Nanobody Substitutions at a Thioredoxin Surface

This site on thioredoxin from Companilactobacillus poses a problem of mixed chemistry. Its loops and helices place the nonpolar side chains of tryptophan, proline and methionine among charged aspartates, lysines and arginines. A binder has to cover nonpolar surface while leaving each nearby charge with water or a suitable partner.

Target sequence: MNNMKTFEDYGVKDWHEVTKEGKHIMFWHADWCPDCKFIEPKLPELEQEYSDFNWISFNRDDNMEIAQELGIMGIPSFIIIENGKEIGRLVNKDRKTKEEVETFINSVVNK

Starting nanobody (VHH) sequence: QVQLQESGGGLVQPGGSLRLSCAASGFTFSDEHMFWVRQAPEKGLEWVSVIDKITGDAYYADSVKGRFTVSRDNAKNTLYLQMNSLKPEDAAQYYCAKMPWGGLLGPGAVRGQGTQVTVSS

All structures and binding effects described here are predicted by computation, not measured in a laboratory. Residues are numbered sequentially along each chain, without an antibody numbering scheme. Each mutant is made from, and compared with, the parent sequence, meaning the best design so far.

Problem: Met99, in the binder's CDR3 loop, rests against the target's Trp32. What does M99A do?

Solution: Computed binding is essentially unchanged, and the parent sequence stays. Ala99 makes no steady contact with the target, which suggests that the methionine contact contributes little.

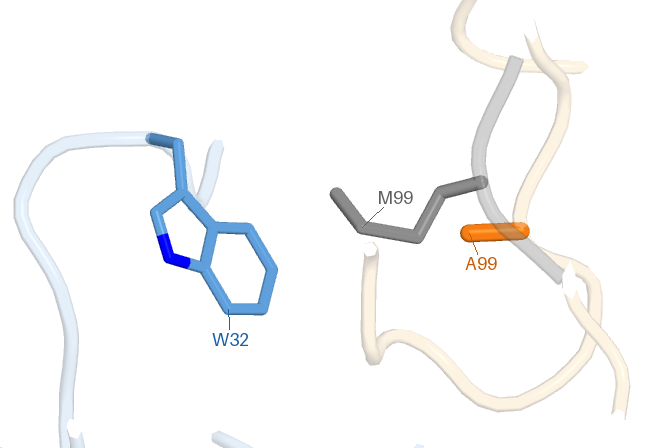
M99A beside target Trp32, with the old side chain in gray, the new one in orange and the target in blue. Dashes in these pictures mark polar contacts in a single prediction; only those that persist from model to model count as bonds in the text.

Problem: Ile54, in the binder's CDR2, lies against the target's Arg95. How does I54A fare?

Solution: The predicted effect is neutral, and the substitution is not kept. Alanine loses the contact with Arg95, so that packing appears dispensable.

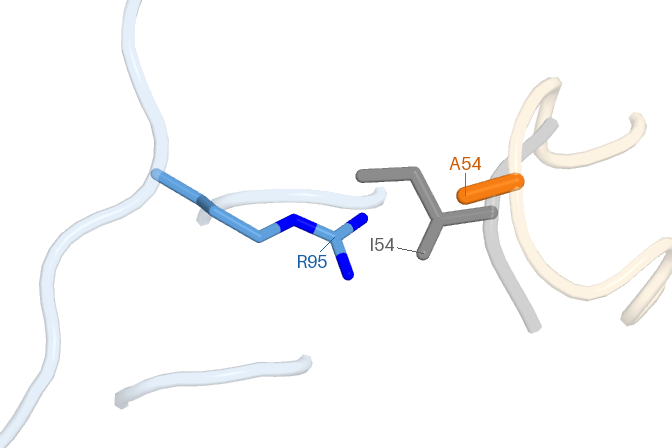
I54A beside target Arg95.

Problem: Val50 of CDR2 sits against the ring of the target's Pro34. What follows from V50I?

Solution: Computed binding goes down sharply, and the model cannot place the mutant reliably on the target. Isoleucine adds just one carbon, so a plausible inference is that the fit against Pro34 leaves no spare room. Valine stays.

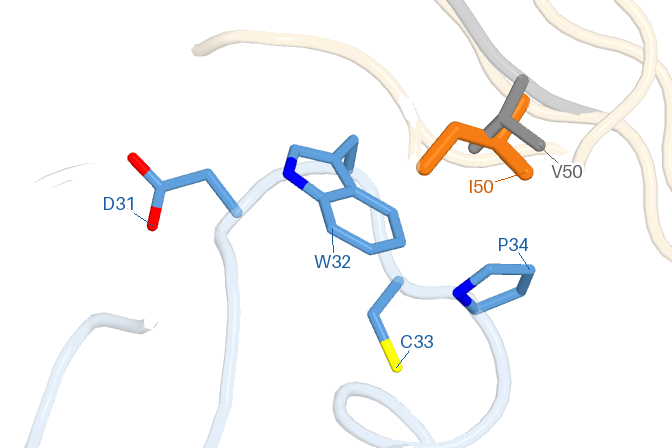
V50I with target Asp31, Trp32, Cys33 and Pro34.

Problem: Asp52 of CDR2 touches the target's Pro34 and forms a salt bridge with its Arg95, while Leu104 of CDR3 leans on target Trp32. What is the effect of D52I/L104F?

Solution: The mutant is far inferior by the score and is set aside, with no dependable bound structure. Isoleucine cannot form the salt bridge, and phenylalanine may crowd Trp32, but the cost cannot be assigned to either substitution alone.

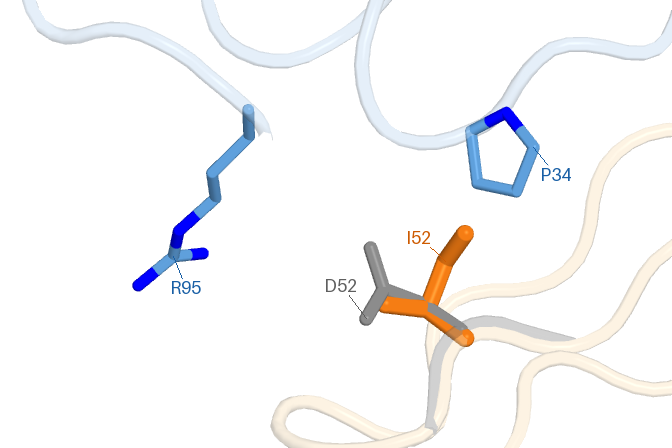
D52I with target Pro34 and Arg95.

Problem: His33 of CDR1 contacts the target's Pro34 and hydrogen-bonds to its Asp35. How does H33W compare with the parent sequence?

Solution: It underperforms badly in silico and is dropped. Its placement on the target is uncertain, but the larger indole probably cannot fit beside Pro34 while reproducing histidine's hydrogen bond.

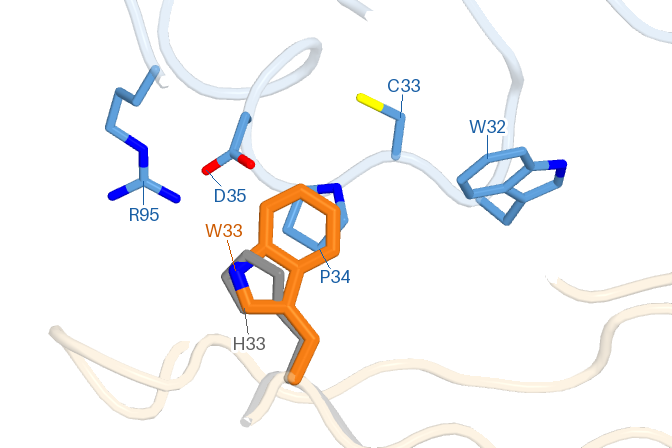
H33W, overlaid on the parent's pose, with target Trp32, Cys33, Pro34, Asp35 and Arg95.

Problem: Gly103 of CDR3 only grazes the target's Trp32. What happens with G103L?

Solution: By the model, the mutant is about as likely to bind as the parent sequence, which is retained. Leu103 also just brushes Trp32, and binder Met99 loses its contact with that ring. The added nonpolar bulk seems to find little to cover.

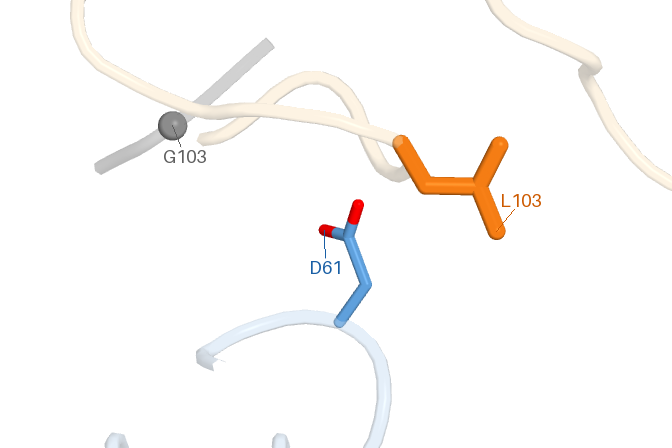
G103L near target Asp61, with the parent binder overlaid on the new pose.

Problem: Binder Val50 contacts the target's Pro34, and Gly102 of CDR3 lightly touches the target's Arg60. What does V50I/G102Y do?

Solution: The predicted effect is strongly negative, no reliable complex emerges, and neither substitution is kept. V50I has a similar result alone and could account for the loss, so little can be concluded about Tyr102.

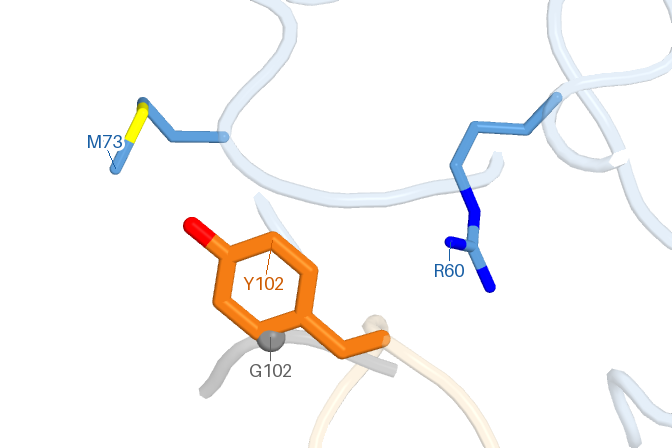
G102Y with target Arg60 and Met73.

Problem: Binder Asp52 pairs with the target's Arg95 alongside Pro34. How does D52W fare?

Solution: The model finds this mutant much less likely to bind and gives it no trustworthy orientation. Tryptophan removes the negative charge and adds bulk, as isoleucine does, so this position probably needs a small acidic side chain. Aspartate stays.

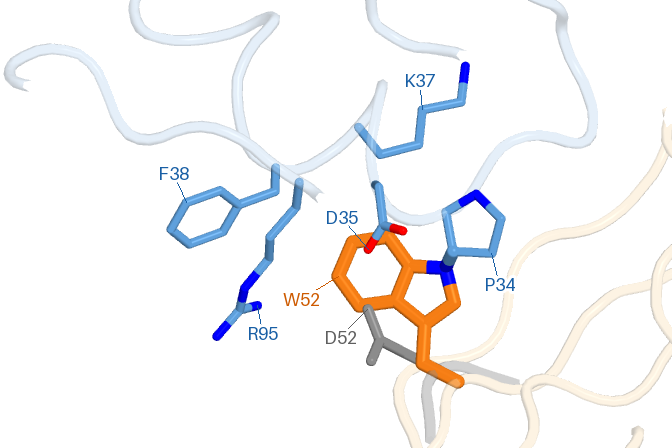
D52W with target Pro34, Asp35, Lys37, Phe38 and Arg95.

Problem: Binder Val50, next to the target's Pro34, branches close to the backbone, whereas leucine branches one carbon farther out. What does V50L do?

Solution: Computed binding falls steeply, and the mutant, which lacks a well-defined bound position, is discarded. Leucine and isoleucine are both larger than valine but differ in shape, which points to size as the likely limit.

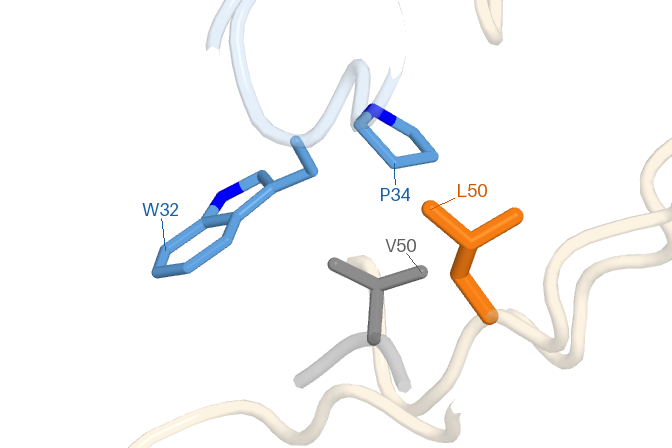
V50L with target Trp32 and Pro34.

Problem: Binder Met99 touches the target's Trp32. What comes of placing an aromatic ring there with M99W?

Solution: The mutant performs about level with the parent sequence in silico and is not adopted. Trp99 forms no stable contact with the target. As with alanine, giving up the methionine contact appears to cost little.

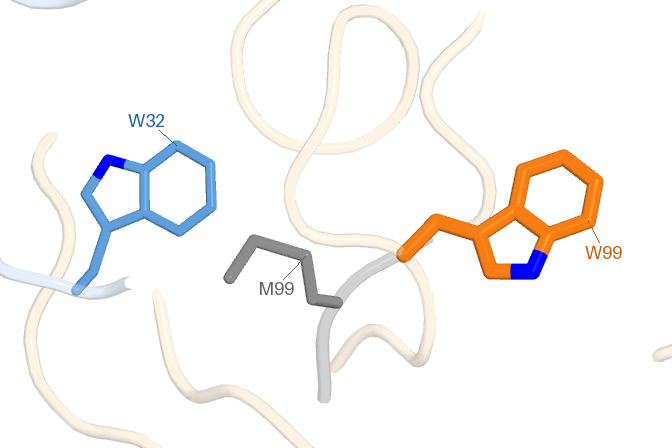
M99W beside target Trp32.

Problem: In CDR3, Trp101 lies against the target's Met73, and Gly103 skims its Trp32. What is the effect of W101G/G103D?

Solution: The predicted effect is positive, and this mutant becomes the parent sequence. Gly101 makes only glancing contact with target Met73 and Lys93, as Asp103 does with target Arg60 and Met64. An acid near Arg60 may be favorable, or glycine may let the loop relax, but these faint contacts do not establish which substitution helps.

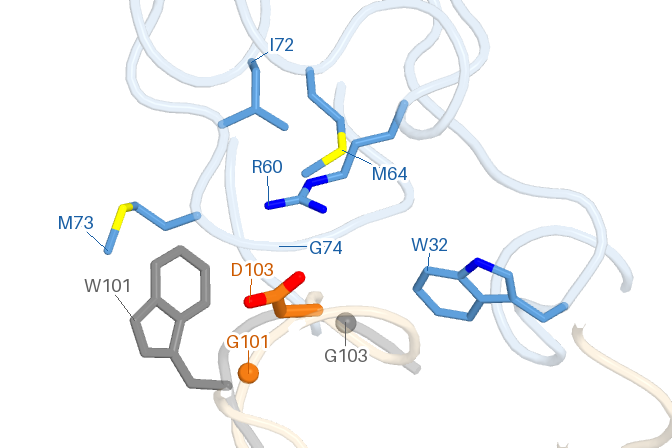
W101G/G103D with target Trp32, Arg60, Met64, Ile72, Met73 and Gly74.

Problem: Pro100 of CDR3 makes a hydrogen bond through its backbone to the target's Lys93. How does P100Q fare?

Solution: Computed binding goes up, and the substitution is carried forward. Gln100 has no steady target contact, but binder Asp103 now settles against target Arg60 in a salt bridge, while also approaching the like charge of target Asp61. Removing proline's backbone constraint may allow the loop to reposition.

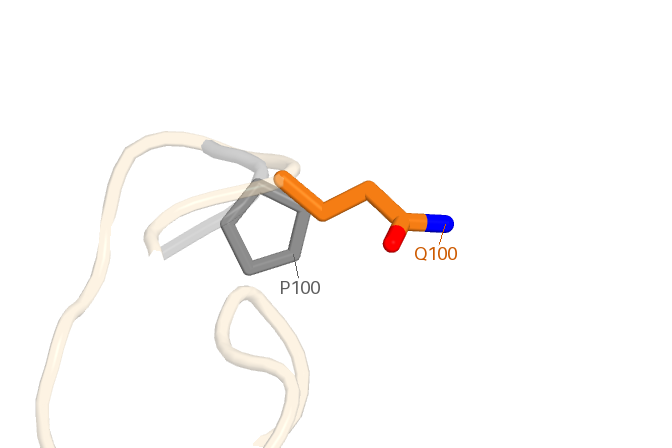
P100Q, with no target residue close enough to be drawn.

Problem: Phe35 of CDR1 presses against the target's Trp32. What follows from F35L?

Solution: The mutant is inferior by the score, so phenylalanine stays. Leu35 has no steady hold on the target, and the binder shifts. Its Leu104 gains a backbone hydrogen bond to target Arg60 and contact with Met73, and its Pro107 meets Trp32. Binder Asp103 loses its packing and salt bridge with Arg60 and moves away from Asp61. The aromatic contact probably helps set an orientation whose loss the new contacts do not repay.

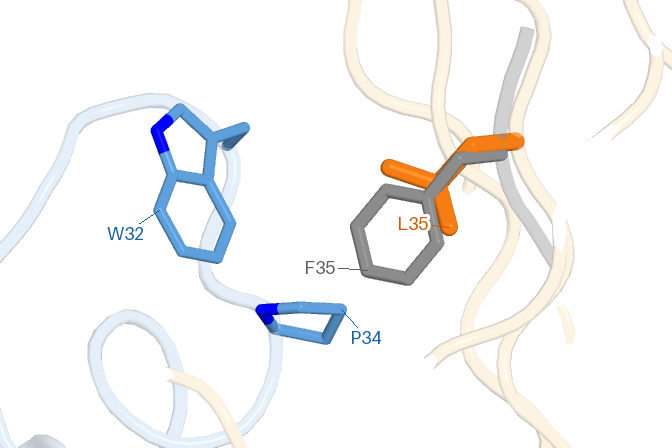
F35L with target Trp32 and Pro34.

Problem: Binder Met99 still rests on the target's Trp32 in the current parent sequence. What does M99D do?

Solution: The mutant outperforms the parent sequence in silico and replaces it. Asp99 keeps contact with Trp32, binder Gly101 gains a backbone-to-backbone hydrogen bond with target Gly74, and binder Leu105 meets target Asp61. Binder Asp103 gives up its packing against Arg60 but also leaves the like charge of Asp61. Since alanine and tryptophan are neutral here, albeit in an earlier parent, the gain may reflect a loop shape favored by aspartate.

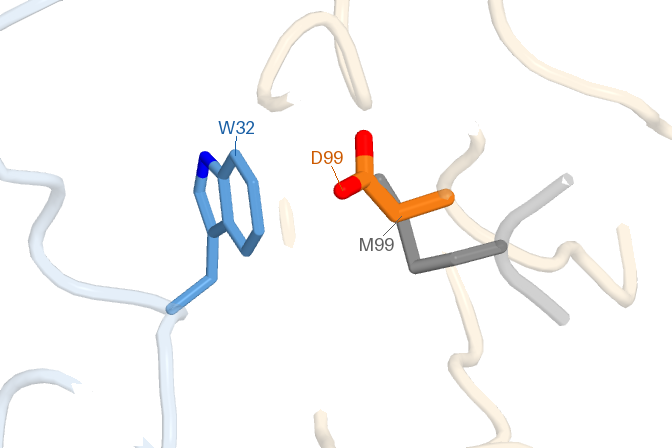
M99D beside target Trp32.

Problem: Binder His33 now lies against both Pro34 and Asp35 of the target and hydrogen-bonds to the latter. How does H33I compare?

Solution: By the model, it is far less likely to bind, and histidine is retained. Ile33 touches Pro34 but loses both interactions with Asp35. Binder Tyr59 gains contact with Pro34, while binder Asp52 and Ile54 lose their packing against Pro34 and Arg95, respectively. Together with H33W, this suggests that both the shape and the polarity of histidine matter.

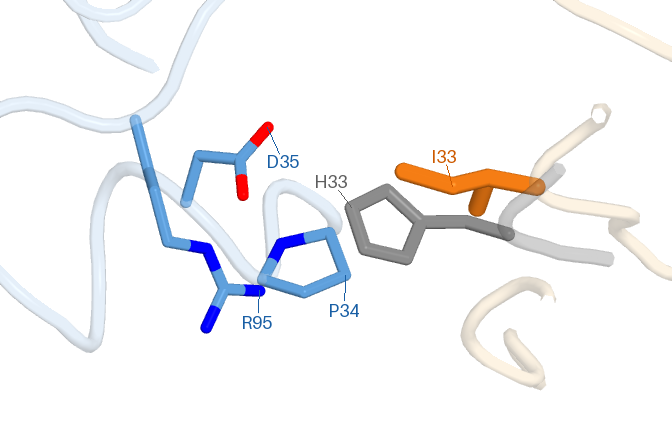
H33I with target Pro34, Asp35 and Arg95.

Problem: Binder Gly101 shares a backbone-to-backbone hydrogen bond with the target's Gly74. What is the effect of G101W?

Solution: The mutant is superior by the score and is kept. Trp101 preserves the hydrogen bond and adds packing against target Met73, whose flexible, sulfur-containing side chain suits an aromatic partner. This hints that the earlier gain from W101G/G103D comes from Asp103, although the loop has changed in between.

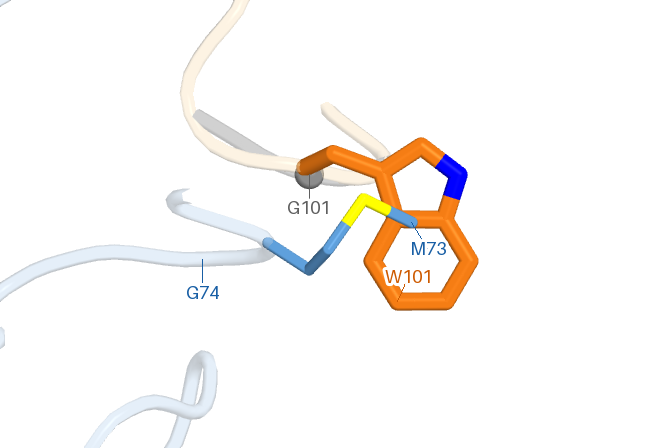
G101W with target Met73 and Gly74.

This mutant is the best of the series, with a confidently modelled interface and predicted binding far above that of the start. Because position 101 is tryptophan again, the net change is M99D/P100Q/G103D.

Final sequence: QVQLQESGGGLVQPGGSLRLSCAASGFTFSDEHMFWVRQAPEKGLEWVSVIDKITGDAYYADSVKGRFTVSRDNAKNTLYLQMNSLKPEDAAQYYCAKDQWGDLLGPGAVRGQGTQVTVSS

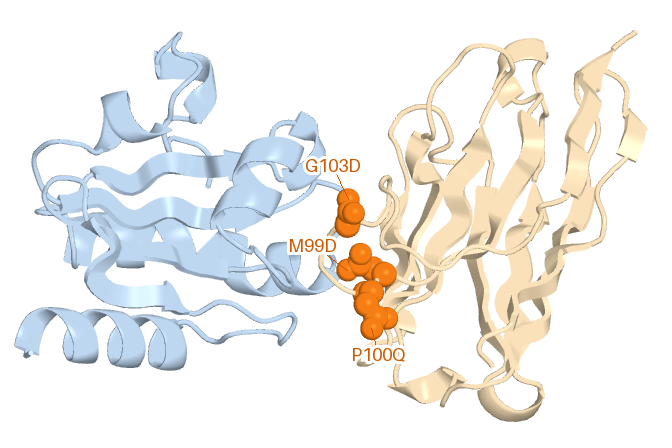
The whole final complex, with the target in pale blue, the binder in pale orange and the side chains that differ from the start as orange spheres.

Around the target's Pro34, the predictions favor a closely fitted set of binder side chains: histidine at 33 to hydrogen-bond with Asp35, a nonpolar residue no larger than valine at 50, and aspartate at 52 to pair with Arg95. The target's Trp32 is covered by binder Phe35, framework Trp47, Asp99 and Leu104, with an aromatic ring preferred over leucine at 35. Binder Tyr59 lies against target Lys37, although its contribution, like those of Trp47 and Leu104, is not tested in isolation. Position 54 tolerates alanine.

In CDR3, the predictions favor aspartate at 99, glutamine over proline at 100, and tryptophan at 101, with its ring against target Met73 and its backbone bonded to Gly74. The backbone of binder Gly102 bonds to target Arg60, and binder Leu105 touches target Asp61. Asp103 belongs to the favored loop, though it is not among the steady contacts of the final model. The changes to avoid are extra bulk at 50, a large nonpolar residue at 52, and the exchange of His33 or Phe35 for side chains that cannot reproduce their contacts.